# Shaping a helical minibinder against a lipocalin-like protein

The target, a lipocalin-like domain-containing protein from Bacteroidota: MKKITILFLFLATLLSCSSNDISTSKDYQEKWQLTQMTGRMANSETTGSNMEWQEFYLLNANGTFTKSREKNKVVTQISGTYRLVNSSNGNILQFTYSSESEIIGSCSSLLKEEMYFQSENIFFSNWQQCDGPGLKYEKEY

The starting design, a minibinder of 93 residues: DEEERRRRIRRLMREYEREKRRVERAARRFFRRFNMEGLQERFELIMLFSAQFEDRVENGDDLSLEELEEQLRALIASFRRFLRRLREEAREQ

Here is the predicted structure of the unmutated complex.
């Protein structure tokens, strides 16, 4: 009787599998979706499918990002690096691009964009400061 | 030349302060009379950008003289655009 019980205990322990996943964390992303555009005129705010283009940023854990814009059914993507700058008046998210692109919207050099956090889940492009559109982004995940 | 750029920046700083105060005064007068949430939100965002710029300058962040001049010109232009926007809306109300 006791030999059979011991055998089943050994079999139960042998069925335990340890995962050897040494996966990197590079698959963890944040997605920031363009949710509102604002033009120059009063009540010029547009949302959803009424916006002139659709746009999002994918921020990777390794400090890289991809920007994707869809306009007139054409998708344009470009990548670069980002960093977060803390300040007493709120945080700034800085994007640095590896090459020029028509979808970079900035008041400074053609290879940088800055986003100003209104809250943990909302930031705005600073492009509006220099005649660009008002662009509001919300964290999707 | 760098000294000429520094002179332009000093002029722009004075212009920035003047236009910022004009925006603050005009916004107070406008929103006393009119309730327009879209314009109120835009005013608050312009003031946020201004405050962030001043914090970067005050804390000695690594803004090159070129970047400083660009930011000043952008902020001054945004103040003037907003002032025009308020005047246009006041005429339509």
């Amino acid at each position: 009787m006791k030999k059979i019980t011991i055998l089943f205990l050994f079999l139960a322990t042998l069925l335990s599998c340890s995962s050897n996943d040494i996966s990197t964390s590079k698959d963890y992303q944040e997605k920031w979706q363009l949710t509102q555009m604002t033009g120059r005129m009063a009540n010029s705010e547009t949302t959803g499918s009424n916006m002139e283009w659709q746009e999002f940023y994918l921020l990777n854990a390794n400090g890289t990002f991809t920007k994707s814009r869809e306009k007139n059914k054409v998708v344009t993507q470009i990548s670069g690096t980002y960093r977060l700058v803390n300040s007493s008046n709120g945080n700034i998210l800085q994007f640095t691009y590896s090459s020029e692109s028509e979808i970079i919207g900035s008041c400074s050099s053609l290879l940088k964009e800055e986003m100003y956090f209104q809250s943990e889940n909302i930031f705005f492009s600073n492009w509006q400061q220099c005649d660009g559109p008002g662009l509001k982004y919300e964290k999707e995940y | 030349d760098e000294e000429e750029r520094r002179r332009r920046i000093r002029r722009l700083m004075r212009e920035y302060e003047r236009e910022k105060r004009r925006v603050e005064r005009a916004a107070r007068r406008f929103f006393r009379r009119f309730n327009m949430e879209g314009l109120q939100e835009r005013f608050e965002l312009i003031m946020l950008f201004s405050a962030q710029f001043e914090d970067r300058v005050e804390n000695g962040d690594d803004l090159s003289l070129e970047e400083l001049e660009e930011q000043l010109r952008a902020l001054i232009a945004s103040f003037r655009r907003f002032l025009r926007r308020l005047r246009e809306e006041a005429r339509e109300q």

The binder lays its second and third helices across a set of target strands and the segments around them. Target Ile92, Tyr116 and Phe124 form a hydrophobic patch, with the Ser87 to Asn89 turn on one side and a polar rim of Gln128, Gln129 and Asp131 on the other. Every complex here is a computed model, and every binding outcome is a prediction drawn from it, not a measurement. Each round makes changes to the reference, the best design so far, and is compared with it.

## Helix 2 and its surroundings

Round 1 changes Arg42 to Gln, Leu48 to Phe and Gln52 to Met. Arg42 hydrogen-bonds to the backbone of target Gly39, and Leu48 grazes target Asn89 and Phe117. Gln52 hydrogen-bonds to target Ser87, Asn89 and Gly90 while resting on Ile92 and Tyr116.

The variant is expected to be a stronger binder and becomes the reference. In a shifted pose, Phe48 lies against target Tyr116 and Phe124, Met52 covers target Asn89, Gly90, Ile92 and Tyr116, and Gln42 has no lasting partner. Better burial of the hydrophobic patch probably outweighs the lost hydrogen bonds, though the credit belongs to the set.

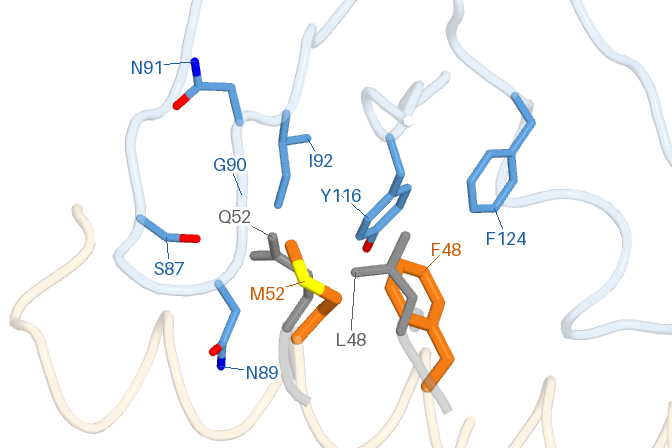
Gln52 to Met and Leu48 to Phe, old side chains gray and new ones orange, with target residues including Ile92, Tyr116 and Phe124 in blue. Only one of the repeated predictions is pictured each time, with dashes for its possible hydrogen bonds; the discussion ignores those that don't recur across predictions.

Round 2 changes Phe48, on target Tyr116 and Phe124, to Asn, and Asn59, which brushes target Ser88, to His. Predicted affinity is far lower, and the binder cannot be placed reliably. A small polar amide is presumably a poor cover for two aromatic rings, although His59 may contribute.

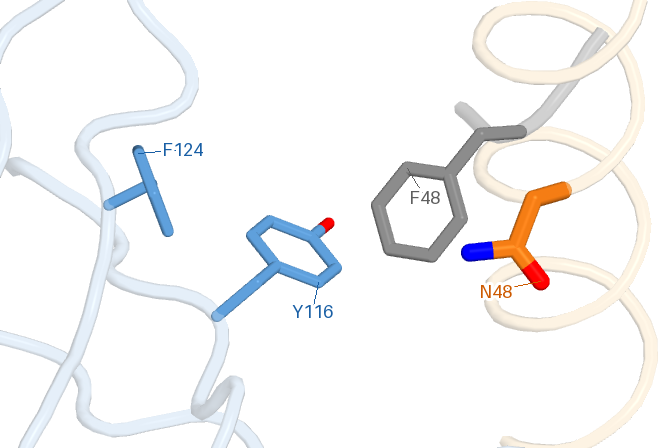
Phe48 to Asn, beside target Tyr116 and Phe124.

Round 3 changes Leu72 to Ala, at a position on neighbouring helix 3 with no persistent target contact. This is predicted to improve binding and is kept. Ala72 does not engage the target either, but binder Gln71 gains a hydrogen bond to target Glu114. The smaller side chain may let the helix settle differently.

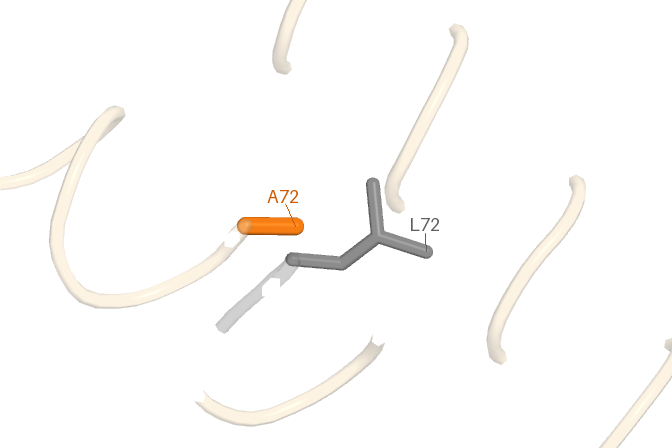
Leu72 to Ala, with no target residue near enough to draw.

Round 4 changes Glu41 to Arg and Ile46 to Tyr, replacing two residues without a regular target partner. The pair is predicted to be advantageous and joins the reference. Tyr46 hydrogen-bonds to target Asp131, while Arg41 only skims target Ala42 and Asn43. Binder Phe49 now reaches target Gln128 and binder Ser78 bonds to the backbone of target Gln129, though some contacts go, including the recent bond from binder Gln71. Tyrosine's reach and hydroxyl offer a plausible explanation, but it is not tested alone.

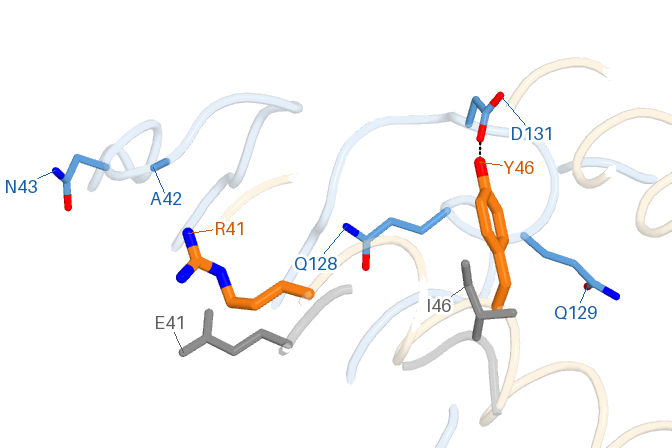
Ile46 to Tyr and Glu41 to Arg, with target Ala42, Asn43 and Asp131.

## The centre of the interface and its flanks

Round 5 changes Phe49 to Val and Ala74 to Ile. Phe49 nestles among target Tyr116, Phe124, Asn126, Gln128 and Gln129, while Ala74 just reaches target Cys107, Gln129 and Cys130. The result is expected to be a weaker binder. Ile74 meets target Cys107, but Val49 retains only target Tyr116, and binder Tyr46 loses its hydrogen bond. Valine seems too short to span the patch and the rim.

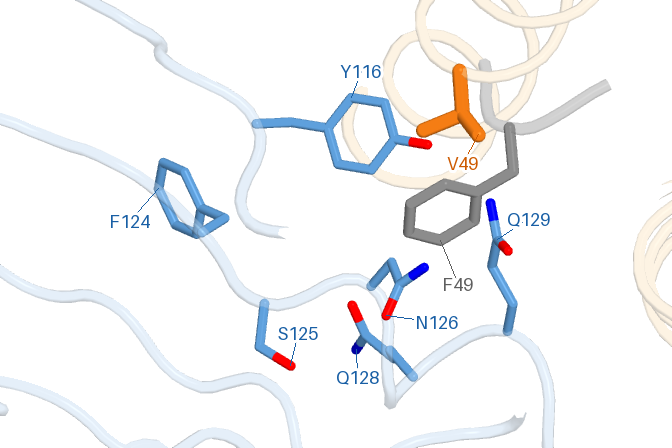
Phe49 to Val, with target Tyr116, Phe124, Asn126, Gln128 and Gln129.

Round 6 changes that same Phe49 to Leu, and Asp62 to Ser. Asp62 touches target Val85, hydrogen-bonds to target Gln94 and sits near the like charge of target Glu114. By the model, this variant is much less likely to bind, and no dependable pose emerges. Leucine may be a poor substitute for a flat ring, or the aspartate's contacts may matter.

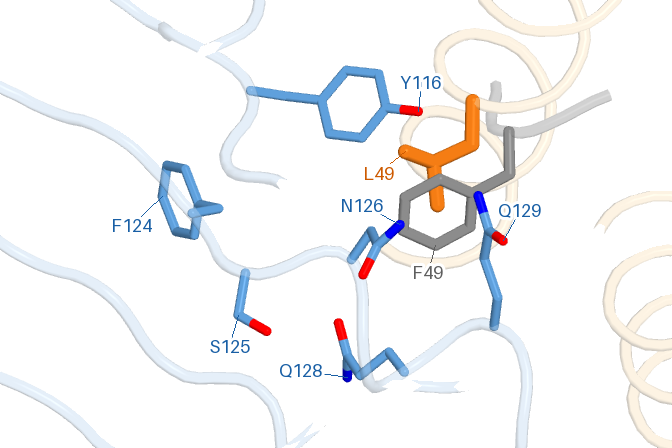
Phe49 to Leu, with target Tyr116, Phe124 and Asn126.

Round 7 combines Gly38 to Glu, Phe49 to Val and Gln71 to Met. Unlike the well-surrounded Phe49, Gly38 only grazes target Ala42, and Gln71 brushes target Glu114 and Gln129. The combination is predicted to be severely damaging. The pose is too uncertain to read, but the missing ring is a reasonable suspect.

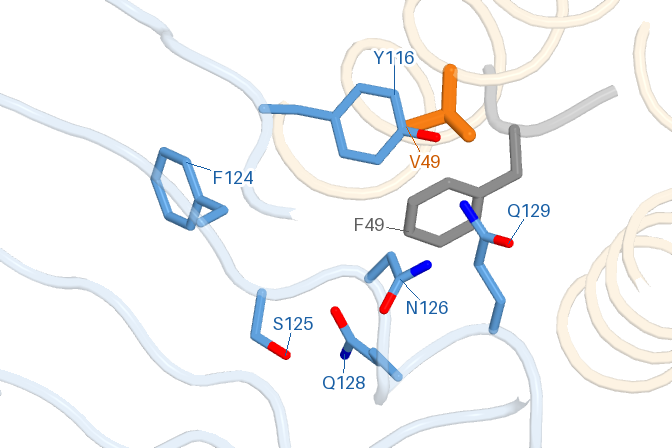
Phe49 to Val, near target Tyr116, Phe124 and Gln129.

Round 8 changes Gly38 to Leu and Leu45 to Gln, where the old residues lightly touch target Ala42 and Gln128, respectively. Predicted affinity is lower. Leu38 gains contact with target Met41 and Gln45 still skims target Gln128, so the contacts do not explain the decline.

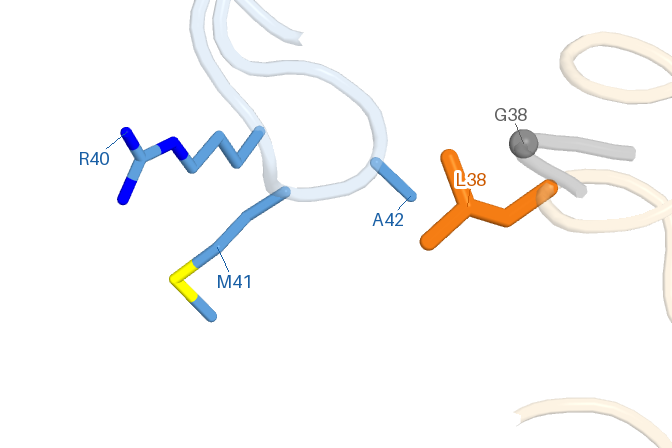
Gly38 to Leu, with target Arg40, Met41 and Ala42.

Round 9 changes Arg28 to Glu, Glu44 to Arg and Phe49 to Val. Of the old residues, only the central Phe49 consistently touches the target. These changes are predicted to impair binding greatly, leaving no trustworthy pose. Losing the ring may be enough, though the charge reversals could add to it.

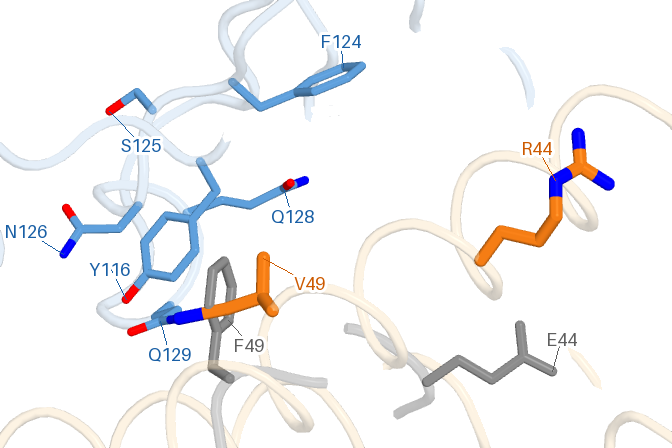
Phe49 to Val and Glu44 to Arg, with target Tyr116, Phe124 and Gln128.

## Helix 3 and the polar rim

Round 10 changes Met52 to Gln, Glu66 to Arg and Glu67 to Arg. Met52 rests on target Asn89, Ile92 and Tyr116. Both glutamates lean on target Leu110, and Glu67 forms a salt bridge with target Lys112. A much weaker binder is expected, and its placement is unresolved. Arg67 would turn attraction to the lysine into repulsion, and Gln52 would put a polar group back on the patch. Either could be costly.

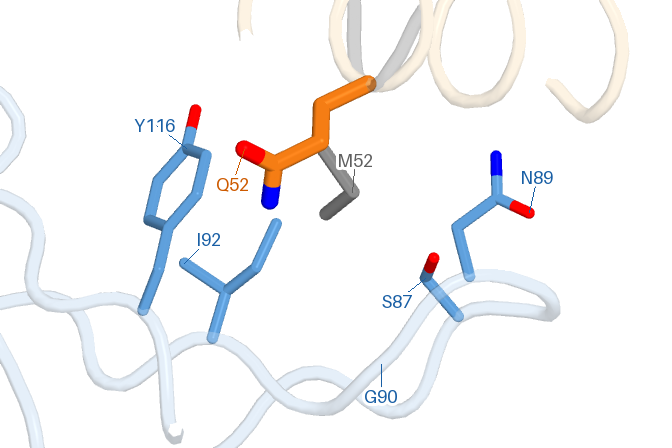
Met52 to Gln, laid onto the earlier design's pose, with target Asn89, Ile92 and Tyr116.

Round 11 changes Asp1, which has no stable target contact, to Gly, and Ala74, just within reach of target Cys107, Gln129 and Cys130, to Ile. By the model this design is more likely to bind, and both changes are carried forward. Ile74 fits against target Cys107 and Gln129, while binder Gln42 and Gln71 gain hydrogen bonds to target Asp131 and Gln129, respectively. Isoleucine probably fills space that alanine leaves open, though an effect of Gly1 is not excluded.

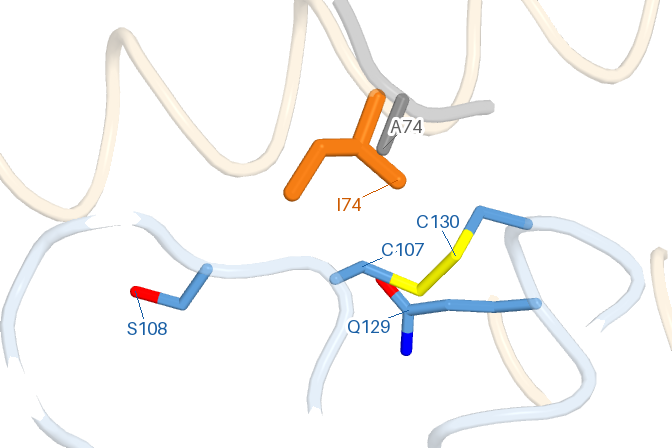
Ala74 to Ile, with target Cys107, Ser108, Gln129 and Cys130.

Round 12 changes Phe49, still spanning patch and rim, to Val, and Glu89, off the interface, to Ile. Predicted affinity is much lower. Ile89 finds no partner, Val49 holds only target Tyr116, and binder Gln42, Leu45 and Tyr46 lose their rim contacts. That pattern points to position 49.

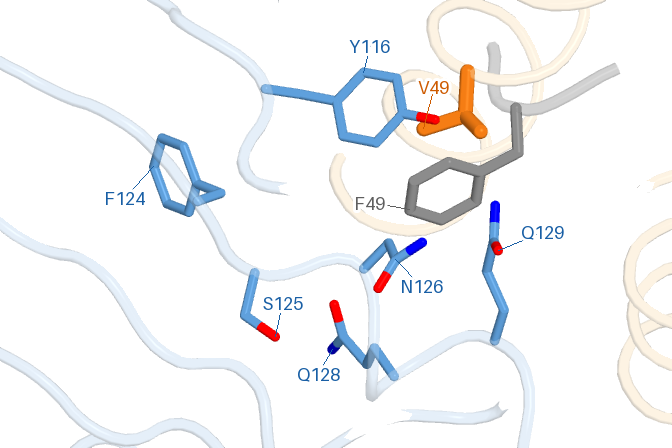
Phe49 to Val, with target Tyr116, Gln128 and Gln129.

Round 13 changes only Phe49 to Val, from the same set of contacts. On its own this is predicted to be severely damaging. Val49 again touches just target Tyr116, binder Gln42 and Tyr46 release target Asp131, and binder Leu45 leaves target Gln128. The ring apparently both fills its own site and seats its neighbours. The milder drop in round 5 may reflect the simultaneous gain of Ile74, which this reference already has.

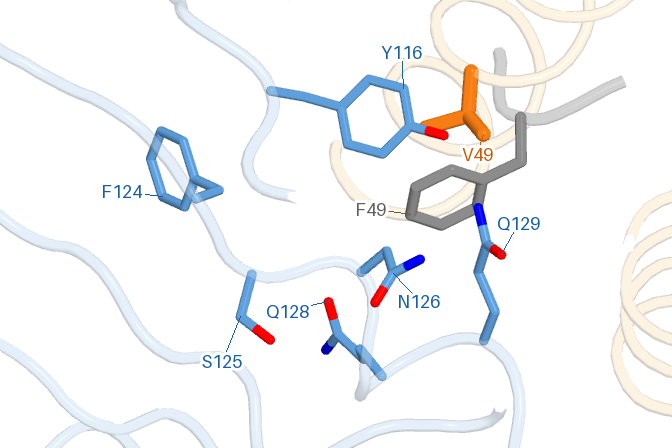
Phe49 to Val, among target Tyr116, Phe124, Asn126 and Gln128.

Round 14 changes Leu83 to Ala and Glu89 to Ile, at positions without lasting target contacts. The pair is predicted to be tolerated, with no clear gain, so the reference stands. Neither new residue engages the target, which probably explains the indifference.

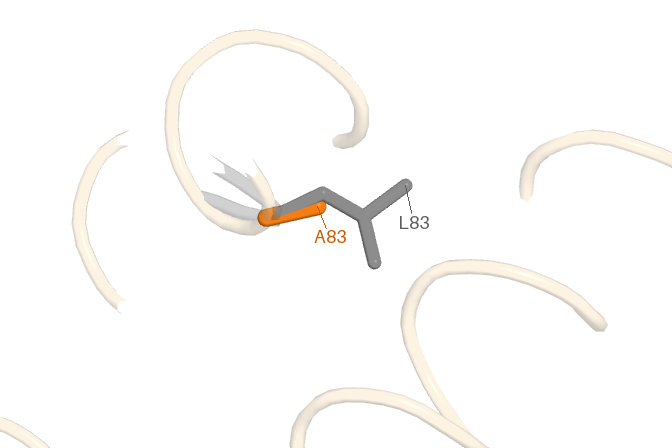
Leu83 to Ala, with no target residue close enough to show.

Round 15 changes the central Phe49 to Leu, Asp55 to Asn and Ile74 to Tyr. Asp55 hydrogen-bonds to target Ser87 and Ser88 and touches Asn89, while Ile74 sits on target Cys107 and Gln129. The model makes binding far less likely and yields no convincing pose. The lost ring, a weaker hydrogen-bond acceptor at 55 and crowding at 74 are all possible causes.

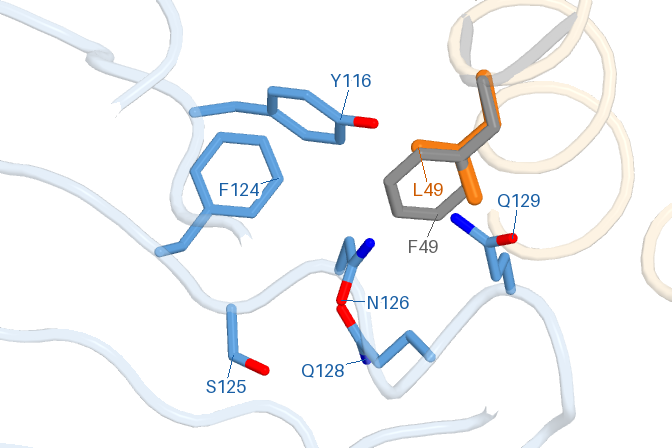
Phe49 to Leu, laid onto the earlier design's pose, with target Tyr116, Phe124 and Gln129.

## The target's Arg40 loop and the adjoining rim

Round 16 changes Gly38, now without a regular partner, to Glu, and Phe49, between patch and rim, to Val. This is expected to be a far weaker binder. Glu38 merely brushes target Ala42. Val49 reaches target Tyr116 and Gln129, but binder Phe48 loses target Phe124, and binder Gln42 and Tyr46 lose target Asp131. The glutamate appears unable to compensate for the ring.

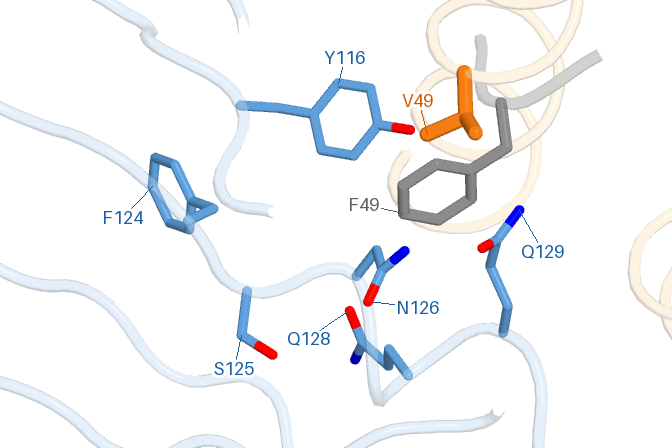
Phe49 to Val, beside target Tyr116, Phe124 and Gln129.

Round 17 changes the unengaged Gly38 to Glu, and Leu45, which rests on target Gln128, to Asn. Predicted affinity is about the same, and neither change is kept. Glu38 contacts target Arg40 and Met41, forming a salt bridge with the arginine, while Asn45 scarcely reaches target Gln128. A gain and a loss may cancel, or both may be minor.

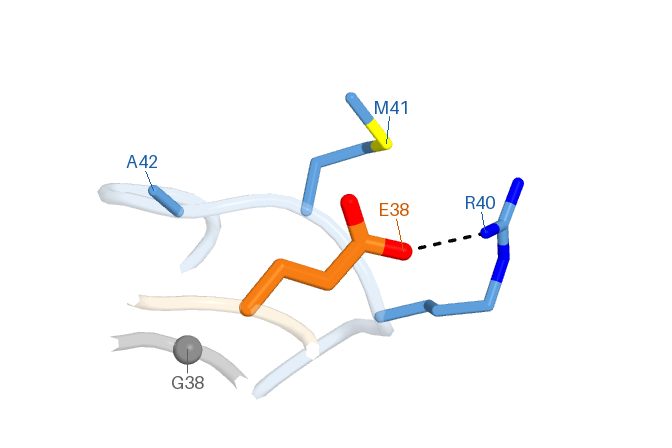
Gly38 to Glu, with target Arg40, Met41 and Ala42.

Round 18 changes Tyr46 to Ile, Gln71 to Glu and Ile74 to Ala. Tyr46 hydrogen-bonds to target Asp131 and Gln71 to target Gln129, while Ile74 lies against target Cys107 and Gln129. Together the changes are predicted to impair binding sharply. The pose moves: Ile46 touches target Gln129, Glu71 sits near target Glu114, Ala74 hardly reaches target Cys107, and binder Phe49 loses both rim glutamines. Weaker anchoring and repulsion between the glutamates probably combine.

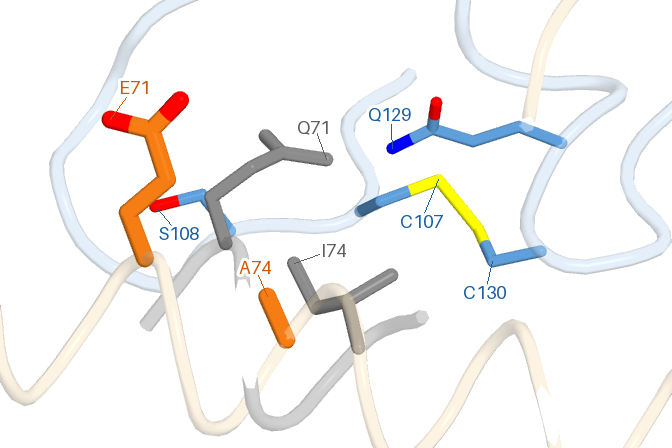
Ile74 to Ala and Gln71 to Glu, with target Cys107, Ser108, Gln129 and Cys130.

Round 19 changes only Gly38, still without a partner, to Glu. The change is predicted to be neutral and is not adopted. Glu38 lies against target Arg40 and Met41, so extra contact at this edge seems to be worth little.

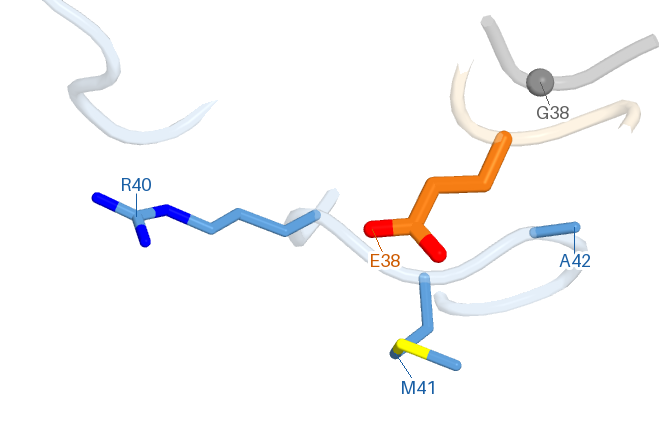
Gly38 to Glu, next to target Arg40, Met41 and Ala42.

## The interface as a whole

The best design overall is the one from round 11: GEEERRRRIRRLMREYEREKRRVERAARRFFRRFNMEGLQRQFELYMFFSAMFEDRVENGDDLSLEELEEQARILIASFRRFLRRLREEAREQ

It carries Asp1 to Gly, Glu41 to Arg, Arg42 to Gln, Ile46 to Tyr, Leu48 to Phe, Gln52 to Met, Leu72 to Ala and Ala74 to Ile. Its interface is modelled with confidence, and it is expected to be a much stronger binder than the start.

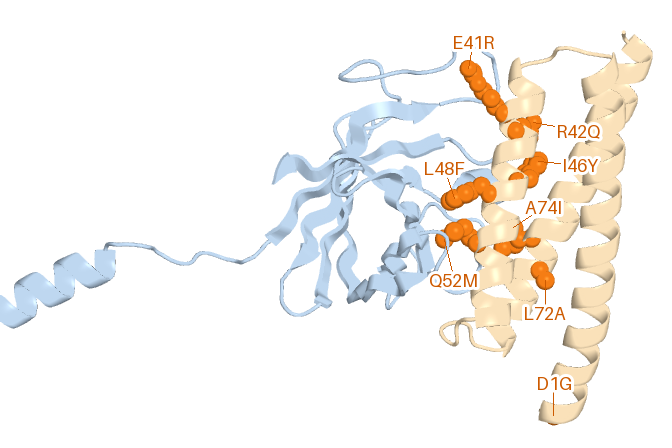
The final complex, target pale blue and binder pale orange, with side chains that differ from the start as orange spheres.

The predictions favor a hydrophobic centre on helix 2, with Phe48 and Phe49 over target Tyr116 and Phe124, and Met52 over target Ile92. The case is firmest for Phe49, whose replacement is tested alone. At the rim, grouped changes support hydrogen-bond donors at binder positions 42 and 46 for target Asp131, and a branched hydrophobic residue at 74 against target Cys107 and Gln129. A small residue at 72 appears to help indirectly.

The favored design also keeps its polar pairings: binder Asp55 with target Ser87 and Ser88, binder Glu70 with target Ser108 and Ser109, and binder Gln71 and Ser78 with target Gln129. Binder Arg56, Glu67 and Arg81 form salt bridges with target Glu114, Lys112 and Asp131, respectively.

Above all, the predictions argue against shrinking Phe49. More tentatively, they disfavor polar residues at 48 and 52, and like charges facing target Lys112 or Glu114 from positions 67 and 71. Reaching from position 38 toward the target's Arg40 loop brings no predicted benefit.